# Designing a nanobody against nitrogen regulatory protein P-II

The target, nitrogen regulatory protein P-II: MRKIEAIIKPFKLDEVKEALHELGLQGITVIEAKGFGRQKGHTELYRGAEYIVDFLPKMKIEVVCPASLVERAVEAISAAARTGRIGDGKIFILPVEDVVRIRTGERGEDAI

The starting nanobody, numbered sequentially like the target: QVQLVESGGALVQPGGSLRLSCAASGFTSKIHLMRWYRQAPGKEREWVAGMFVRFDFTSYEDSVKGRFTISRDDARNTVYLQMNSLKPEDTAVYYCNVLSGTSYWGQGTQVTVSS

Modelled complex:
Amino acid sequence: MRKIEAIIKPFKLDEVKEALHELGLQGITVIEAKGFGRQKGHTELYRGAEYIVDFLPKMKIEVVCPASLVERAVEAISAAARTGRIGDGKIFILPVEDVVRIRTGERGEDAI
Amino acid sequence: QVQLVESGGALVQPGGSLRLSCAASGFTSKIHLMRWYRQAPGKEREWVAGMFVRFDFTSYEDSVKGRFTISRDDARNTVYLQMNSLKPEDTAVYYCNVLSGTSYWGQGTQVTVSS
């Protein structure tokens, strides 16, 4: 099992969700975030004063899937989220030791 | 200039078949995902079927599984929707959608299933 954590531009959220649902991935969690990276804060001049622009809004999408679907999930997220500009984000792929469905107590792949 | 042109919409009887086509032209970026959506009168547009181009994966909304088949002609950049065992509830405007850097929509083609 793998957990996929995707940091994406907020306006791409609906397209990414749709692509993952079309791939058959249903258990999607979304988190509002702020990010700082290659779009680092920069000095802006306004009426002669300098301002620092730091963090930009991002969305984090979390989904757990069988290892066999990871390549497909990464392709789906990448295609849906891509603009070709700085700040498109990153996809992290993490191992998952176990999963427990709170309602039923199901474990492992049966619980995802 | 990107263009998506749907065709093949018609009036058919329940139990009939119809094949929709969507001709895609003018794309300069890689096409990743080709889809069909539909919108019945007074309802929101809903996804019907999709195809992930690179790994040749197809998926369907539950109510159309086993009746509808999405396919593609690589040489012509055309996506098809073969619709069999049509029901009155399949009546809608059918839209082609292509994901290539951004999402593109066609103008739609009307499908009416009525006795």

All structures and binding outcomes here are computed predictions, not measurements.

## F55M/F57L/S103D

Could F55M/F57L/S103D boost binding over the starting design? No, it is predicted to reduce binding, and no reliable pose emerges. The binder's CDR2 gives up two aromatic rings that cover the target's Leu23, while the new Asp103 brings negative charge near the target's Glu15. Either could hurt.

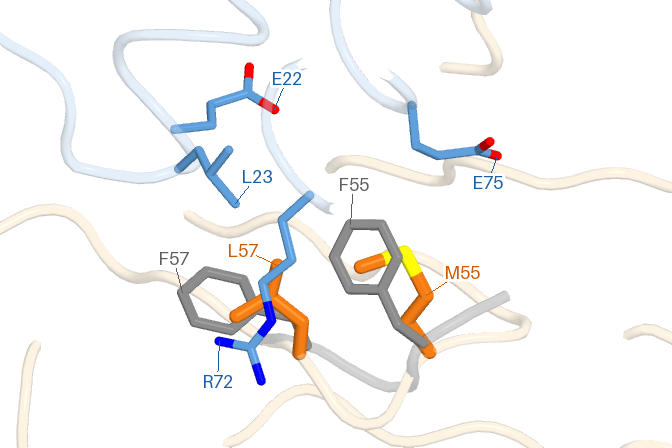
F55M/F57L overlaid on the earlier pose near target Glu22, Leu23, Arg72 and Glu75, with old side chains gray, new ones orange and target residues blue. Dashes in these pictures mark polar contacts in a single prediction; the description keeps to bonds found in a majority of the models.

## H32R

Would H32R bind any differently from the running best? Yes, more weakly, the prediction says. In CDR1, His32 rests against the target's Ala79. The arginine version has no trustworthy pose, so contacts cannot explain the drop.

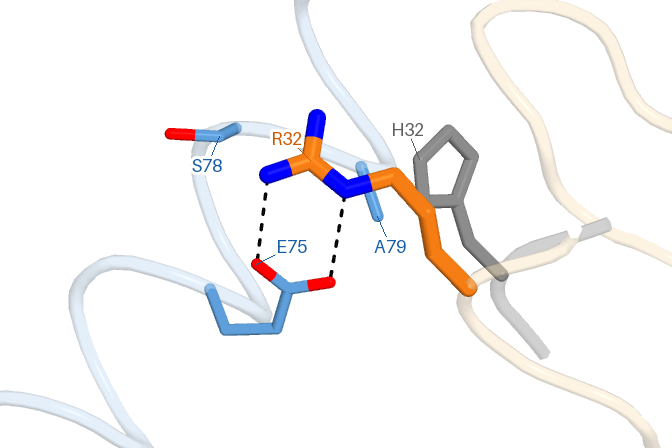
H32R beside target Glu75, Ser78 and Ala79.

## R54K

What's the binding outcome of R54K? A predicted improvement, making this the running best. The binder's Arg54 forms salt bridges with the target's Glu71 and Glu75, and lysine keeps only the Glu75 pairing. Meanwhile, the binder's His32 gains a hydrogen bond to Glu75, so the smaller charged tip may let its neighbours settle better.

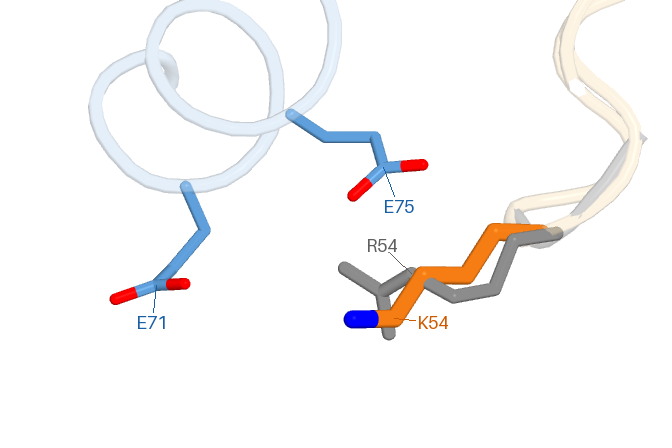
R54K with target Glu71 and Glu75.

## L99W/G101R/T102G

Could L99W/G101R/T102G strengthen binding? No, predicted binding falls sharply, with no dependable pose. In CDR3, Leu99 sits against the target's Ala79 and Ala80, where tryptophan may be too bulky. Arg101 also adds positive charge near the target's Lys12 and Arg82, and Gly102 may loosen the loop.

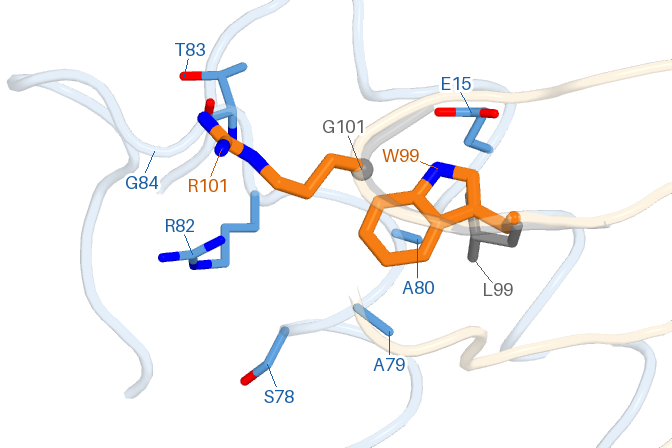
L99W and G101R overlaid on the earlier pose near target Ala79, Ala80 and Arg82.

## S103Q

Would S103Q change how the binder holds the target? Yes, the modelled hold is weaker. The binder's Ser103 only grazes the target's Glu15, whereas the longer glutamine lies against it. More contact is not automatically better, and the contacts leave this loss unexplained.

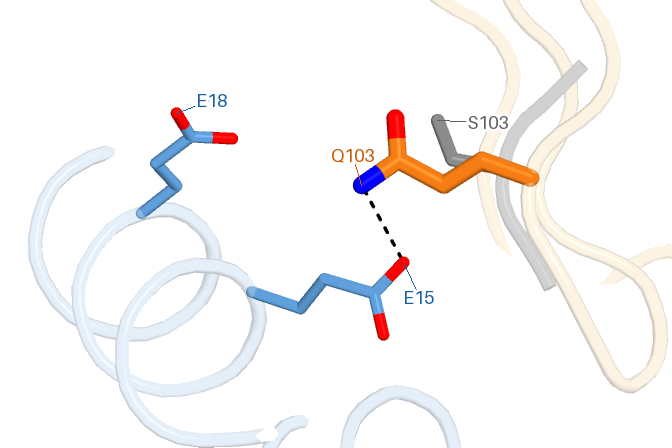
S103Q near target Glu15 and Glu18.

## H32R/L33M/F57H

What does H32R/L33M/F57H do to binding? It brings a predicted improvement and becomes the running best. The binder's Arg32 takes over the salt bridge to the target's Glu75 from Lys54 and hydrogen-bonds to the target's Ser78, though it sits near the like-charged Arg82. Met33 nestles against the target's Ala19 and Ala79, a better reach than leucine's. His57 keeps the contact with target Leu23 and adds a hydrogen bond to Arg72.

H32R alone fared worse earlier, so its value may depend on these companions or on Lys54. No single mutation can take the credit.

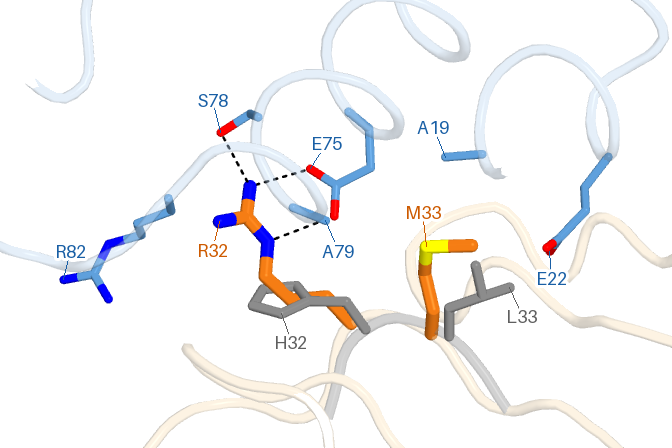
H32R and L33M among target Ala19, Glu75, Ser78, Ala79 and Arg82.

## F52R

Could F52R tighten binding? No, it is predicted to weaken binding greatly, leaving no credible pose. In CDR2, Phe52 covers the target's Ala19, Glu22, Leu23 and Ala76. That patch is mostly nonpolar, and burying a charge there is probably costly.

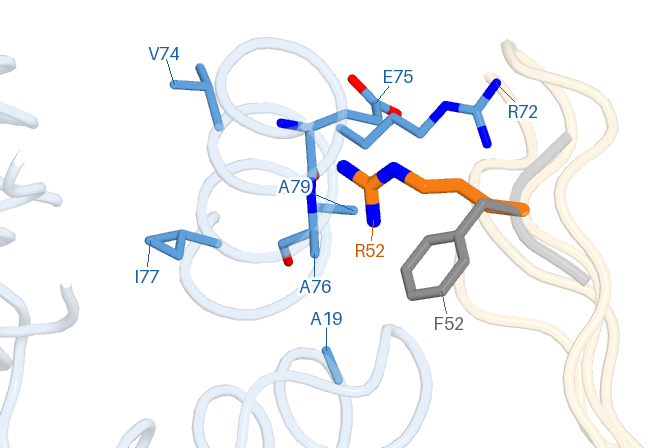
F52R overlaid on the earlier pose near target Ala19, Arg72 and Ala76.

## S29E

Would S29E bind differently from the running best? Yes, more strongly in the prediction, so it is carried forward. In CDR1, Ser29 has no lasting contact with the target, but glutamate forms a salt bridge with the target's Arg82. Its charge may also ease the repulsion between Arg82 and the binder's Arg32.

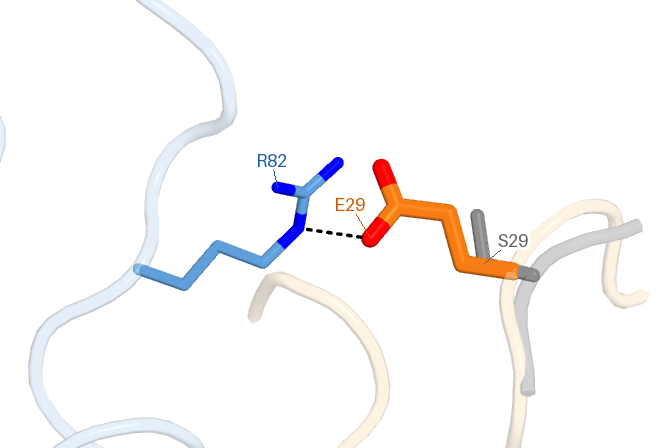
S29E with target Arg82.

## F52L

What's the outcome of F52L? Predicted binding improves, giving a new running best. The binder's Leu52 retains the target's Leu23 and Ala76, gives up Ala19 and Glu22, and picks up Arg72. The binder's Met33 also settles against target Ala79 again. Leucine stays nonpolar, unlike arginine, and may fit here more comfortably than the ring.

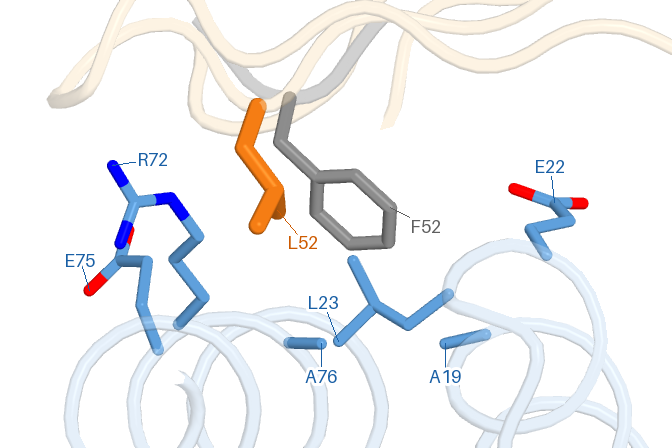
F52L among target Ala19, Glu22, Leu23, Arg72 and Ala76.

## K30P

Could K30P boost binding? No, predicted binding stays about level, and Lys30 remains. Neither side chain makes a persistent contact with the target, and CDR1 seems to tolerate proline's rigidity here.

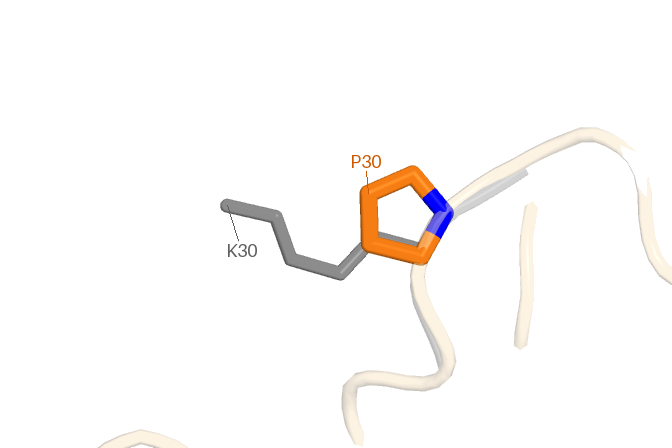
K30P, with no target residue close enough to draw.

## E29D/S59P/L99W

Would E29D/S59P/L99W alter binding? Yes, it is predicted to be far weaker, with no reliable pose. The binder's Asp29 has less reach toward the target's Arg82, and proline cannot replace the hydrogen bond from Ser59 to the backbone of the target's Glu22. Trp99 appears in another steep loss, which is suggestive but does not isolate it.

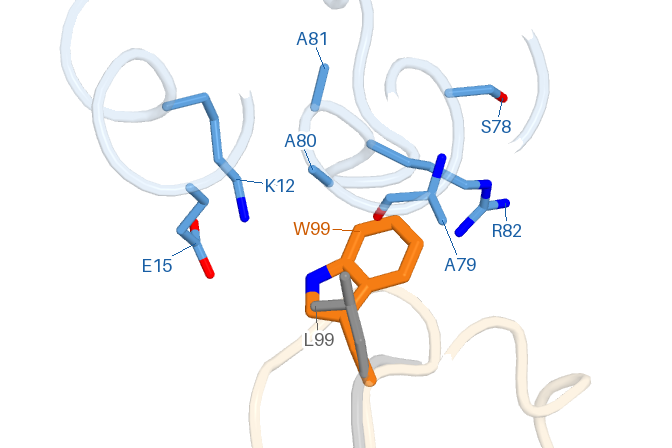
L99W overlaid on the earlier pose near target Ala79, Ala80 and Arg82.

## E29D/R35M/S103N

What comes of E29D/R35M/S103N? A large predicted reduction in binding, and an uncertain pose. Methionine cannot form the salt bridge that the binder's Arg35 makes with the target's Glu22. That is a plausible cause, though the binder's shortened acid at 29 and new amide at 103 may contribute.

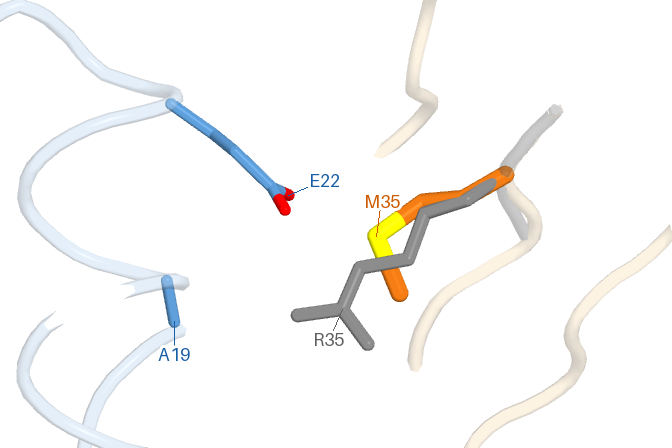
R35M overlaid on the earlier pose near target Ala19 and Glu22.

## R35Y/L52K/L99V

Could R35Y/L52K/L99V improve binding? No, computed binding drops steeply, and no convincing pose is found. The binder's Tyr35 lacks the charge to pair with target Glu22, Lys52 brings charge to the nonpolar patch, and Val99 has less reach toward target Ala79 and Ala80. Their effects cannot be separated.

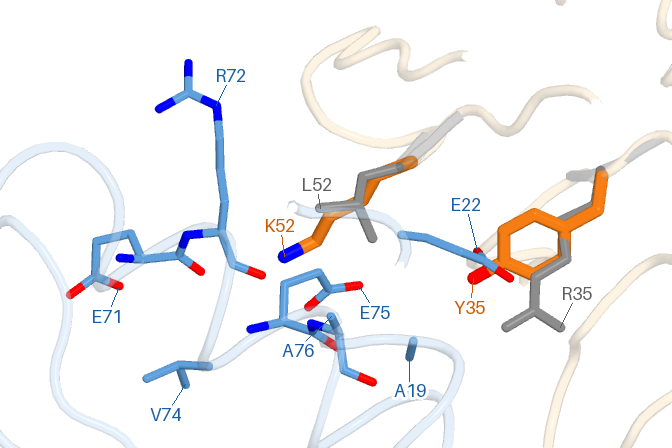
L52K and R35Y overlaid on the earlier pose near target Ala19, Glu22, Arg72 and Ala76.

## R32T

Would R32T bind any differently? Yes, more weakly, by prediction. Threonine still touches the target's Ala79 but loses the salt bridge to Glu75 and the hydrogen bond to Ser78. The binder's Met33 also slips off Ala79. In this setting, arginine's reach and charge seem worth its closeness to the target's Arg82.

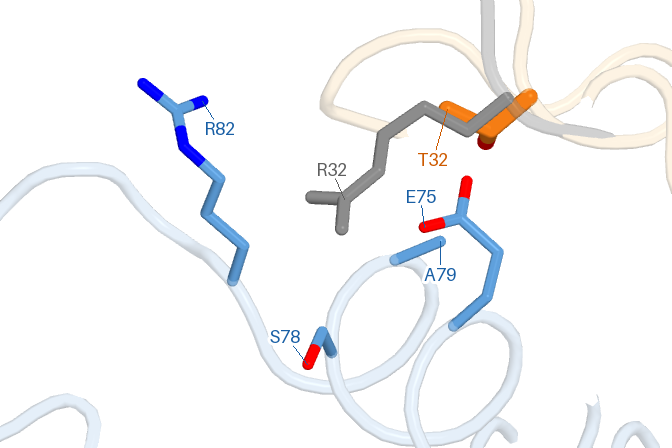
R32T with target Glu75, Ser78, Ala79 and Arg82.

## L52E

What's the binding outcome of L52E? A large predicted reduction, without a dependable pose. Although the binder's Leu52 touches the target's positive Arg72, it also covers Leu23 and Ala76. Both arginine and glutamate fare badly here, suggesting that the site resists charge of either sign.

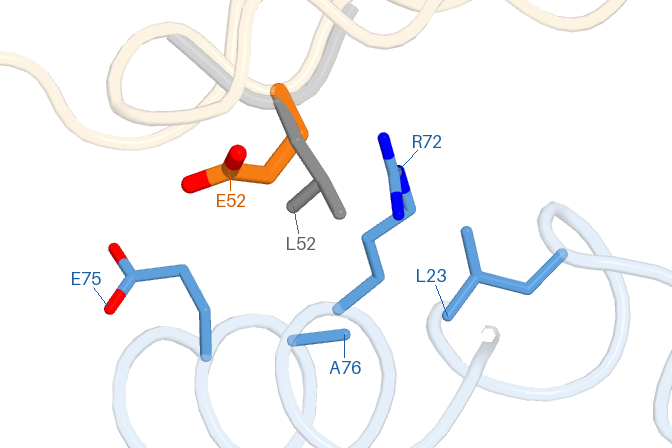
L52E overlaid on the earlier pose near target Leu23, Arg72, Glu75 and Ala76.

## R35L/F55M/H57N

Could R35L/F55M/H57N boost binding? No, the prediction is much worse, and the pose is unresolved. The binder again loses its salt bridge to target Glu22. It also gives up the Phe55 ring, which lies along target Glu71, Arg72 and Glu75, and the His57 ring beside Leu23 and Arg72. Any of these could matter.

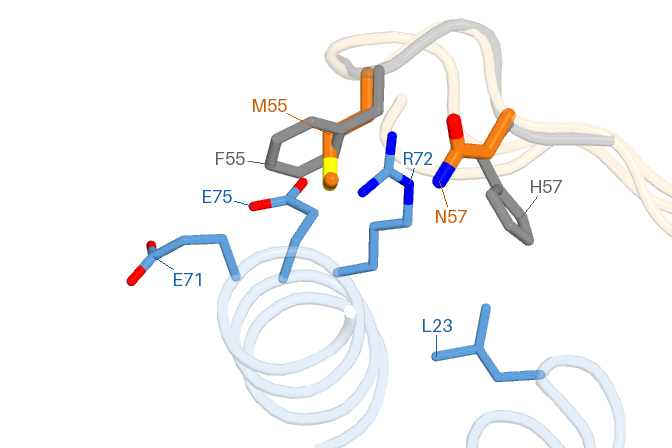
F55M and H57N overlaid on the earlier pose near target Leu23, Glu71, Arg72 and Glu75.

## E29D

Would E29D alone change binding? No, predicted binding is essentially the same, and Glu29 stays. Aspartate only brushes the target's Arg82, so a nearby negative charge may be enough without the salt bridge. The steep losses in earlier candidates containing E29D therefore probably come from their other mutations.

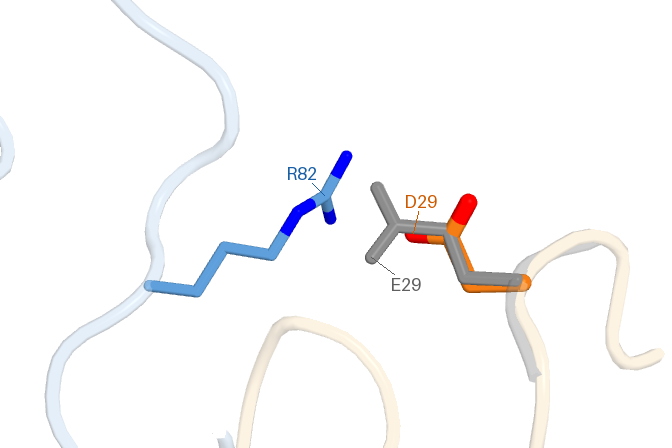
E29D with target Arg82.

## What this target wants from a binder

The best design overall carries S29E/H32R/L33M/F52L/R54K/F57H. It is predicted to bind far better than the start, with a confidently modelled interface.

Its sequence: QVQLVESGGALVQPGGSLRLSCAASGFTEKIRMMRWYRQAPGKEREWVAGMLVKFDHTSYEDSVKGRFTISRDDARNTVYLQMNSLKPEDTAVYYCNVLSGTSYWGQGTQVTVSS

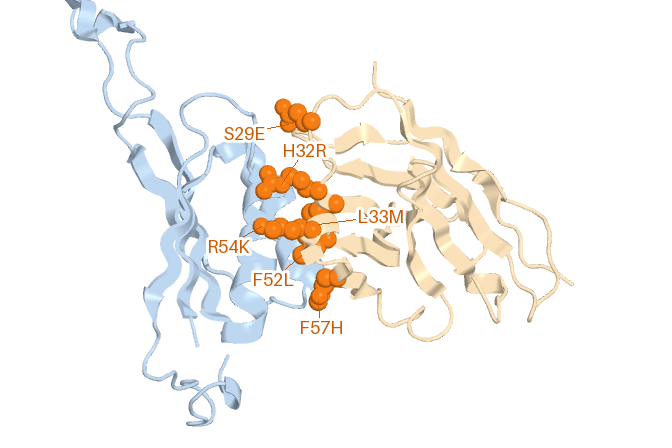
The final complex, with the target pale blue, the binder pale orange and the changed side chains as orange spheres.

The predictions favor nonpolar side chains against the target's helices: leucine at binder position 52 over Leu23 and Ala76, with Met33 against Ala19 and Ala79, and Leu99 against Ala79 and Ala80. The binder's Phe55 and His57 lay their rings against the target's Arg72.

Around these, they favor an acid at binder position 29 near the target's Arg82, and lysine at 54 beside Glu75. Arginine at 32 pairs with Glu75, but is favored only in the company of the later design's other mutations. The binder's Arg35, Trp47 and Ser59 hold the target's Glu22, and Tyr37 hydrogen-bonds to Glu18. These framework residues, Tyr37 and Trp47, are never varied.

The clearest thing to avoid is charge at binder position 52, and glutamine at 103 is also disfavored. Replacing Arg35, Phe55, Ser59 or Leu99 looks risky too, although that evidence comes only from combined mutations.